# Single substitutions in a minibinder against a Hahella DUF309 protein

The starting design, a 94-residue minibinder, had no well-defined placement on its target, a DUF309 domain-containing protein from Hahella. All structures were predicted and all binding outcomes inferred from them, with nothing measured.

Target sequence: MRFLCPTHEEWYSLQPEEELVNNWMHWMHLSGCYYQNSQWNRALPYIGSSFDLARLLLSRQGEERKTAITLLTLSGIYLSNVFHHMGDEVESNKVLNIACEYLARFSEPATNSSVMQCMSCLSDTRAHDMFVAHHLNMPLARRSSSQATH

Starting design: RRFRLVFDSRSLRFLAFFNQFFRPLLGNIYLVREGDRYFLVDDDGRLLSEVDLESRDDLSDDDEEELFRRLREIFLREIRRMESFEDFIRRFLR

The predicted pose of the binder on its target:
């Protein structure tokens, strides 16, 4: 899955890291109204492009590695969640697998397992509830659980 | 106490959309003013940054770009202050 075309990816590969961060934030912010209004199909290209930028930024292994890990994690969580809301669990899981692969390949070993664990917990509705209860003191929106058992 | 919250609909909507995605890291950020000067503050009222806005009534496109630039600087500053990614994750999940 890729949201940036090869021309845009090449152009961003030549830009300063600051430009990638700025554009990541800009696209995430533009997606906000669609995400807030549950217009998942319209949010998808913005969040997806941000995810691709974060992958590009992390693959550079430059000075902004912590930033790249953060951006990849956030956009990965929201992109996976968009696919989940669209009923596309295959692409939802694929996003998380791609994010974990990039983190494992381009992150230092000490940070890799923590990020992979957090992304796994946050992408699974059941793991999200447990994870937030253990790590965030924030109320969760009540959800009808579609998982009946297990 | 000398700060006044900026209430115009464009600035409120801009920050609401920004906060939608960045609250796990930054908390909520608000635009406030003191006289002709504008500032970004957090939920505790702590001063995060001054912003150089030119419009008096509503945000212009140039003003939104300046807000984004300052918000990006705040975001990067918080990431750089973290000693390890585990510290970031703990804040993100707090």
């Amino acid at each position: 899955m890729r949201f940036l075309c090869p021309t845009h990816e090449e152009w961003y590969s030549l830009q300063p890291e600051e430009e990638l961060v700025n554009n990541w934030m800009h696209w995430m912010h533009l997606s906000g109204c669609y995400y807030q209004n549950s217009q998942w199909n319209r949010a998808l290209p913005y969040i997806g492009s941000s995810f691709d930028l974060a992958r590009l930024l992390l693959s550079r292994q430059g000075e902004e590695r912590k930033t790249a890990i953060t951006l990849l994690t956030l956009s990965g969580i929201y992109l996976s969640n968009v696919f989940h809301h669209m009923g596309d669990e295959v692409e939802s899981n694929k996003v998380l697998n791609i994010a974990c692969e990039y983190l494992a390949r381009f992150s230092e070993p000490a940070t890799n397992s923590s990020v992979m664990q957090c992304m796994s917990c946050l992408s699974d509705t059941r793991a999200h509830d447990m994870f937030v209860a253990h790590h965030l003191n924030m109320p969760l929106a009540r959800r009808s659980s579609s998982q009946a058992t297990h | 106490r000398r700060f006044r919250l900026v209430f115009d609909s464009r600035s409120l909507r801009f920050l609401a959309f920004f906060n939608q995605f960045f609250r796990p890291l930054l908390g909520n950020i608000y635009l406030v003013r003191e006289g002709d000067r504008y500032f970004l503050v957090d939920d505790d009222g702590r001063l995060l940054s001054e912003v150089d806005l030119e419009s008096r009534d509503d945000l212009s496109d140039d003003d939104e770009e300046e807000l984004f630039r300052r918000l990006r600087e705040i975001f990067l500053r918080e990431i750089r202050r973290m000693e390890s990614f585990e510290d970031f994750i703990r804040r993100f999940l707090r």

Each candidate was made from the parent, meaning the best design at that point.

## 1. F to R at position 14

Binder F14, in the first helix, had no assignable contacts. With arginine there, predicted affinity was lower, and the parent was kept. Neither design settled on the target, so contacts could not explain the difference.

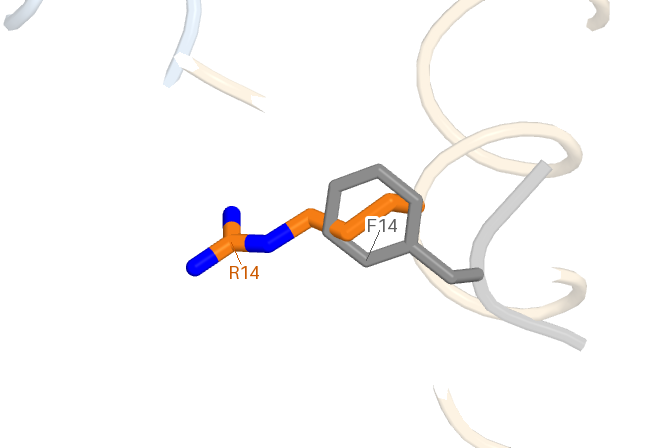
F to R at position 14, with the old side chain gray and the new one orange; target residues, blue in the close-ups, are too distant to appear here. Only one of the repeated predictions is pictured each time, with dashes for its possible hydrogen bonds; the text goes by what most predictions agree on, which may be fewer bonds.

## 2. E to H at position 86

Binder E86, in the third helix, likewise had no identifiable partner. Histidine lowered predicted affinity and was dropped. The placement remained uncertain, leaving no structural explanation.

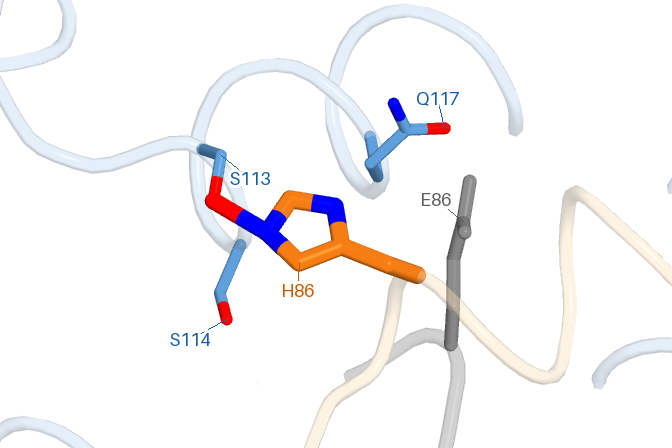
E to H at position 86, with target S113, S114 and Q117.

## 3. A to S at position 16

Binder A16 lay in the first helix, its contacts undefined. Predicted affinity was much higher with serine, and this candidate became the parent.

The binder now took a definite position, with S16 making both a side-chain and a backbone hydrogen bond to target Q36. Serine adds a hydroxyl with little extra bulk, and pairing it with the glutamine amide plausibly helped fix the helix in place.

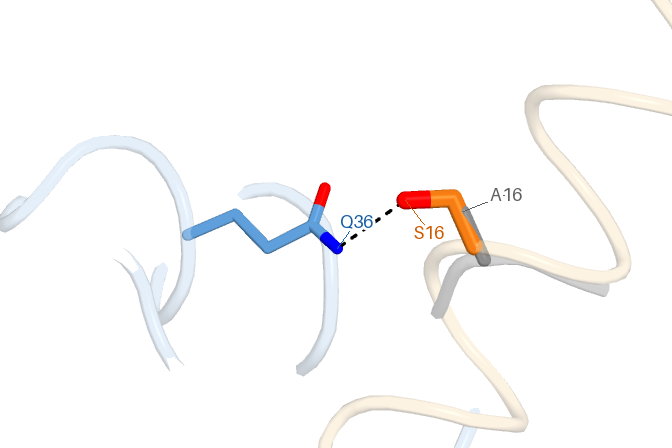
A to S at position 16, with target Q36.

## 4. F to L at position 14

In the new parent, F14 rested against target H29 and shared a backbone hydrogen bond with it. Leucine gave much lower predicted affinity and was discarded. The binder no longer docked reliably. Leucine is hydrophobic too, but probably could not replace a flat aromatic face against the histidine ring.

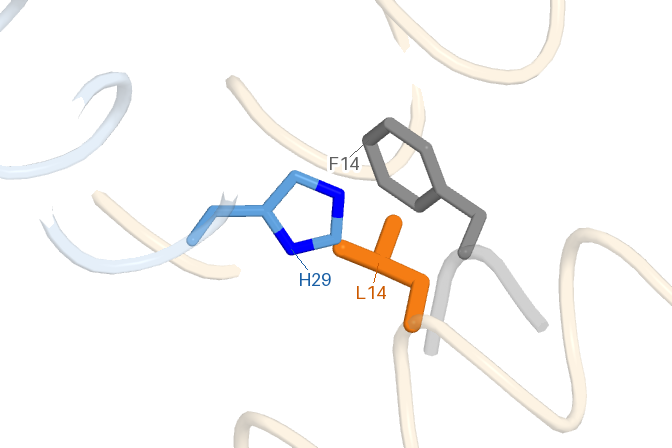
F to L at position 14, with target H29.

## 5. L to Q at position 76

Binder L76, in the second helix, only grazed target V21 and T67. Predicted affinity fell steeply with glutamine, so leucine stayed. No dependable binding mode remained, which such light contacts hardly explained. A polar amide may have disturbed the binder's own packing.

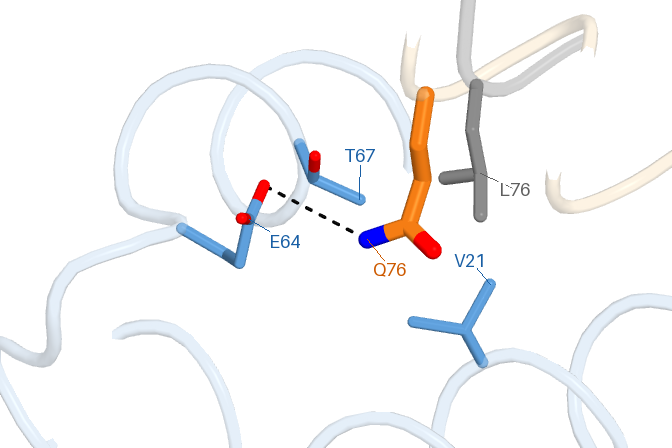
L to Q at position 76, with target V21, E64 and T67.

## 6. I to Y at position 79

Binder I79, also in the second helix, lay against target K66, T67 and T70. The tyrosine candidate had much lower predicted affinity and was set aside. Its position on the target was unresolved. The threonine methyl groups and the lysine's carbon chain likely suited a compact aliphatic residue better than a large phenol.

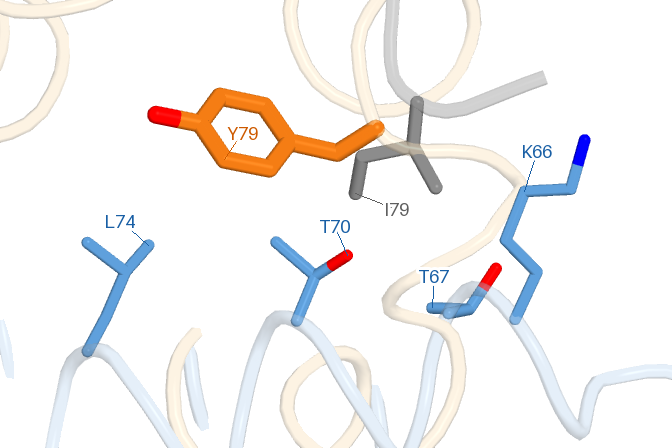
I to Y at position 79, overlaid on the parent's pose, with target K66, T67, T70 and L74.

## 7. P to Y at position 24

Binder P24, in the first helix, made glancing contact with target Y78 and H135. Tyrosine left predicted affinity far lower, and proline was retained. The candidate found no clear placement. The large ring may have crowded the site, or the helix may have needed proline's constrained backbone.

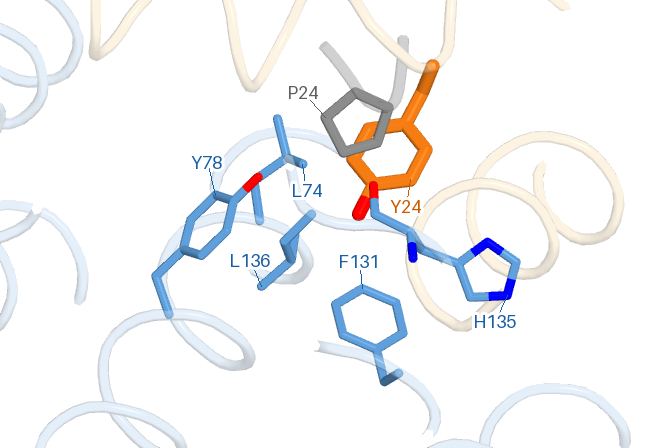
P to Y at position 24, overlaid on the parent's pose, with target L74, Y78, F131, H135 and L136.

## 8. F to I at position 21

Binder F21, in the first helix, contacted target M28, S31, G32, Y35, I47 and Y78, with a backbone hydrogen bond to Y78. Isoleucine made predicted affinity much higher. This candidate, carrying S16 and I21, became the parent.

I21 kept the packing against M28, G32 and Y78 and the hydrogen bond, but gave up the other contacts. Binder Q20 gained a backbone hydrogen bond to target Y78. Meanwhile, binder S16 lost its backbone bond to target Q36, and binder F17 and F88 lost their packing against target H29 and L74, respectively. Fit apparently mattered more than breadth of contact: the shorter, branched side chain may have let the helix seat better near Y78.

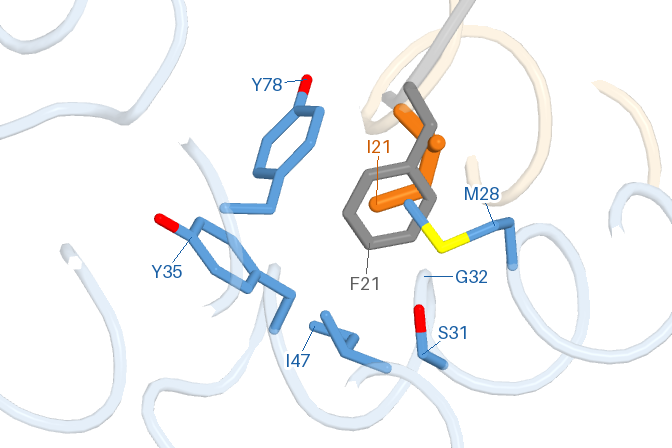
F to I at position 21, with target M28, S31, G32, Y35, I47 and Y78.

## 9. F to L at position 14, alongside I21

Binder F14 still had its packing and backbone hydrogen bond with target H29. Predicted affinity was again much lower with leucine, and the parent stood. The defined placement vanished as before, supporting the inference that H29 favored an aromatic partner in either background.

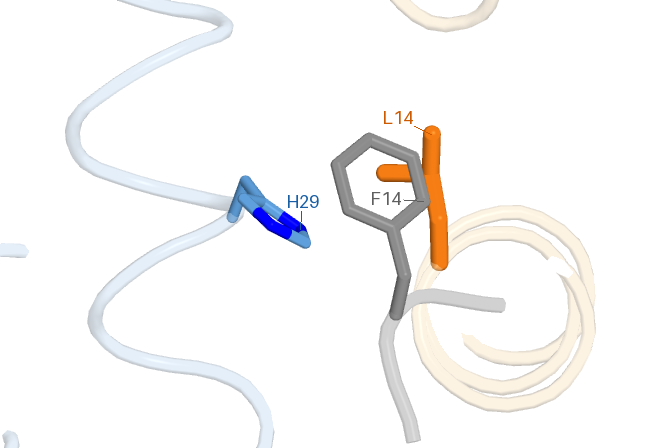
F to L at position 14 in the I21 parent, with target H29.

## 10. D to E at position 43

Binder D43 occupied a loop with no persistent target contact. Predicted affinity was essentially unchanged by glutamate, and the substitution was not carried forward. E43 also stayed off the target, so a longer side chain of the same charge presumably mattered little. A hydrogen bond appeared between binder E86 and target S114, without evident benefit.

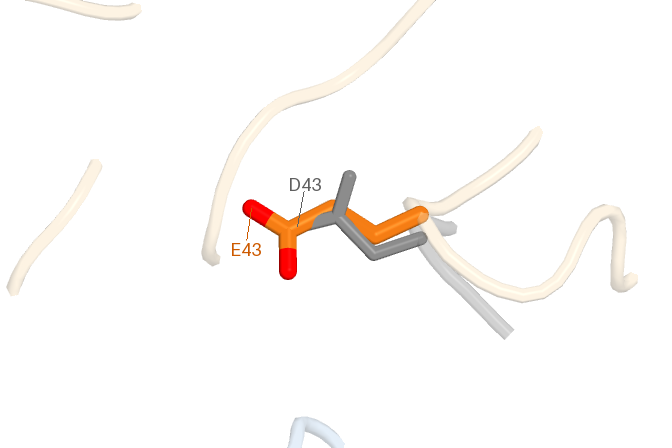
D to E at position 43, with no target residue near enough to draw.

## 11. E to L at position 86

Binder E86 just brushed target Q117. Leucine brought a large drop in predicted affinity and was not kept. The docking became uncertain, a result that the faint contact did not account for. Since histidine had also fared worse, the acidic side chain may have helped through charge or by favoring a solvent-facing orientation.

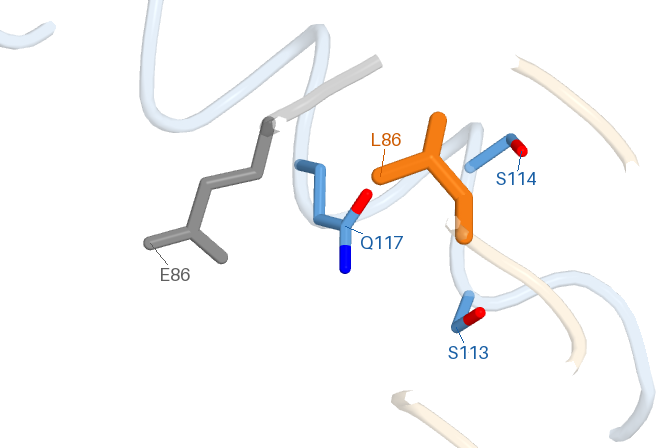
E to L at position 86, overlaid on the parent's pose, with target S113, S114 and Q117.

## 12. I to L at position 21

Binder I21 nestled against target M28, G32 and Y78, with a backbone hydrogen bond to Y78. Its isomer leucine gave much lower predicted affinity, so isoleucine remained. No settled arrangement survived. Being smaller than phenylalanine was evidently not enough, and isoleucine's branch next to the backbone probably supplied the shape that fitted.

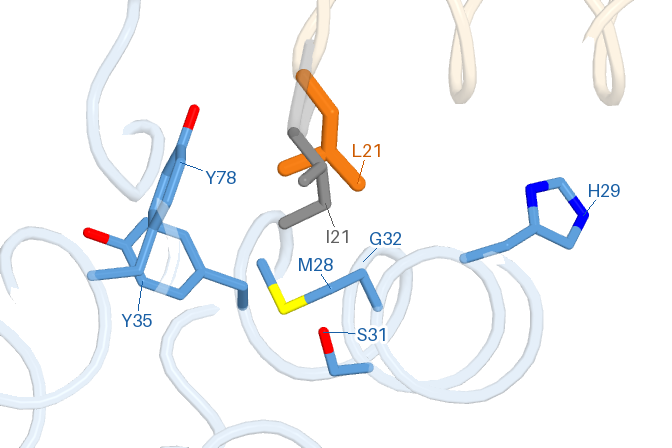
I to L at position 21, with target M28, H29, S31, G32, Y35 and Y78.

## 13. P to V at position 24

In this parent, P24 sat against target L74, F131 and H135. Predicted affinity dropped sharply with valine, and the candidate was abandoned. It could not be placed with confidence. Valine is nonpolar and close to proline in size, which suggested that ring shape or backbone geometry mattered beyond bulk.

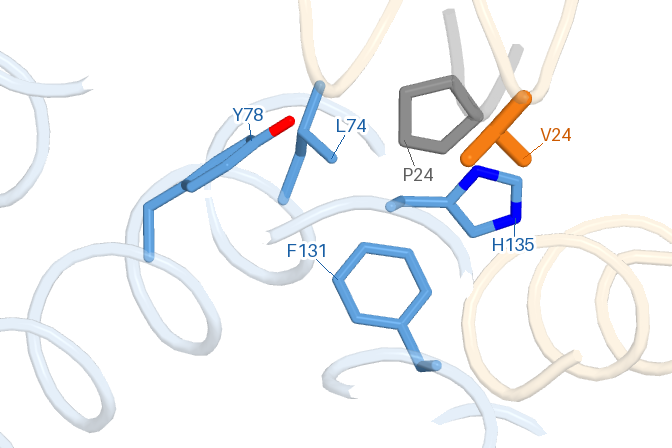
P to V at position 24, overlaid on the parent's pose, with target L74, Y78, F131 and H135.

## 14. Q to N at position 20

Binder Q20, in the first helix, lay along target Y35 and Q36 and had a backbone hydrogen bond to Y78. With asparagine, predicted affinity was much lower, and glutamine was kept.

N20 still touched Q36 but lost Y35, and its backbone hydrogen bond went to target H135 instead of Y78. One methylene shorter, it probably could not span the same surface.

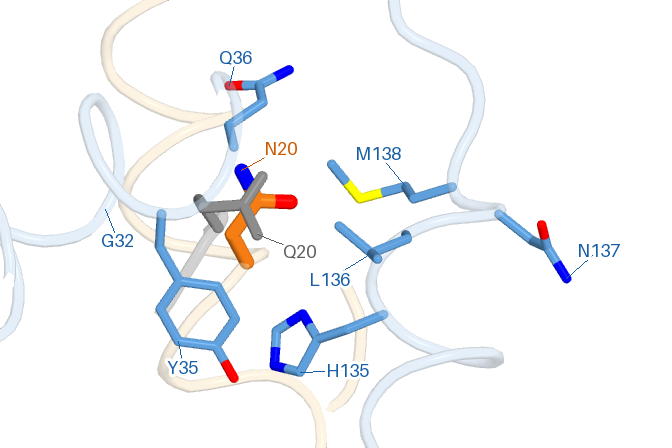
Q to N at position 20, with target residues including Y35, Q36 and H135.

## 15. I to Q at position 79

Binder I79 pressed against target K66, T67 and T70, with a backbone hydrogen bond to K66. Glutamine sent predicted affinity far lower, leaving the parent in place. The candidate had no reliable binding mode. Together with the tyrosine result, this suggested that these polar target residues presented a small nonpolar patch.

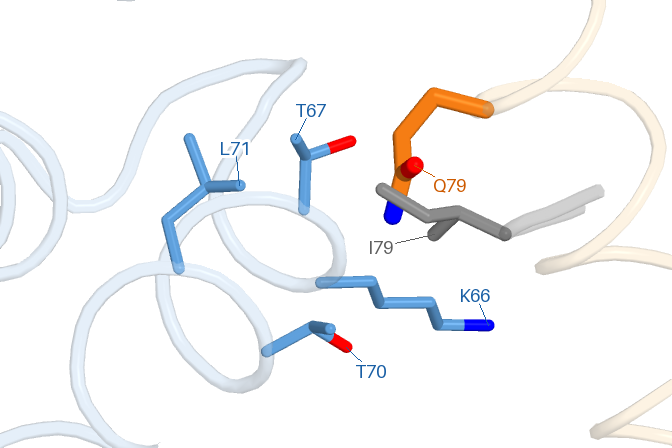
I to Q at position 79, with target K66, T67, T70 and L71.

## 16. P to L at position 24

Binder P24 had target L74, F131 and H135 as its packing partners. Much lower predicted affinity followed the substitution to leucine, and proline stayed.

L24 reached L74 and H135 but not F131, and the binder shifted. Binder F17 gained packing against target M28, as did binder L76 against target V21. Lost were the backbone bond from F14 to target H29, the bond from S16 to target Q36, and the contact of F17 with target C33. Replacing proline seemingly disturbed the seating of the whole first helix, consistent with the tyrosine and valine results.

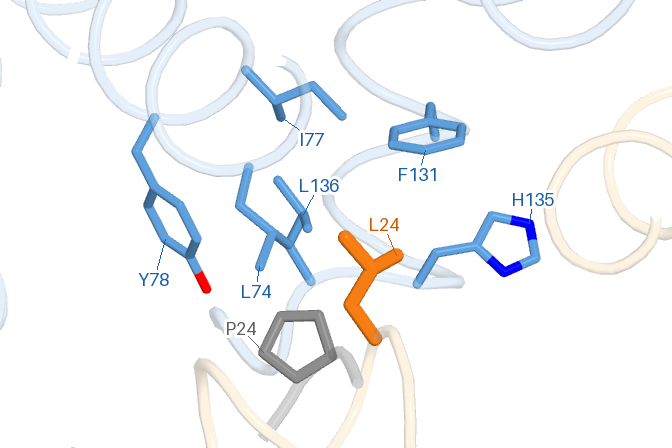
P to L at position 24, with target L74, I77, Y78, F131, H135 and L136.

## The best design and what the target favored

Candidate 8 was the best, combining A to S at position 16 with F to I at position 21. It had a confidently modelled interface and much higher predicted affinity than the start.

Final design: RRFRLVFDSRSLRFLSFFNQIFRPLLGNIYLVREGDRYFLVDDDGRLLSEVDLESRDDLSDDDEEELFRRLREIFLREIRRMESFEDFIRRFLR

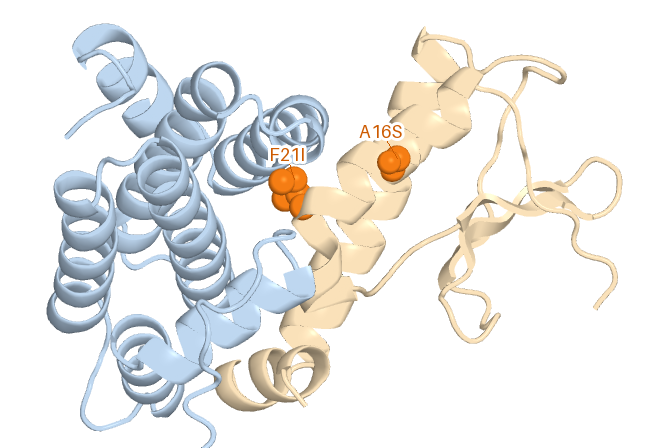
The final complex, with the target pale blue, the binder pale orange and the substituted side chains S16 and I21 as orange spheres.

Two binder helices carried the interface. In the first, the predictions favored an aromatic F14 against target H29, a small hydroxyl-bearing S16 at target Q36, and the full reach of Q20 along target Y35 and Q36. They also favored β-branched I21 over target M28, G32 and Y78, and proline at position 24 against target L74, F131 and H135. Binder F17, F18 and F22 added packing, and R23 bonded to the backbone of target H135, though none of these was varied.

In the second helix, the predictions favored aliphatic L76 and I79, the latter against target K66, T67 and T70. The untested binder residues F68, R72 and F75 gathered around target M25.

The predictions argued against polar replacements at 76 or 79, against replacing P24 or E86, and against treating similar side chains as interchangeable: leucine at 14 or 21 and asparagine at 20 all gave much lower predicted affinity.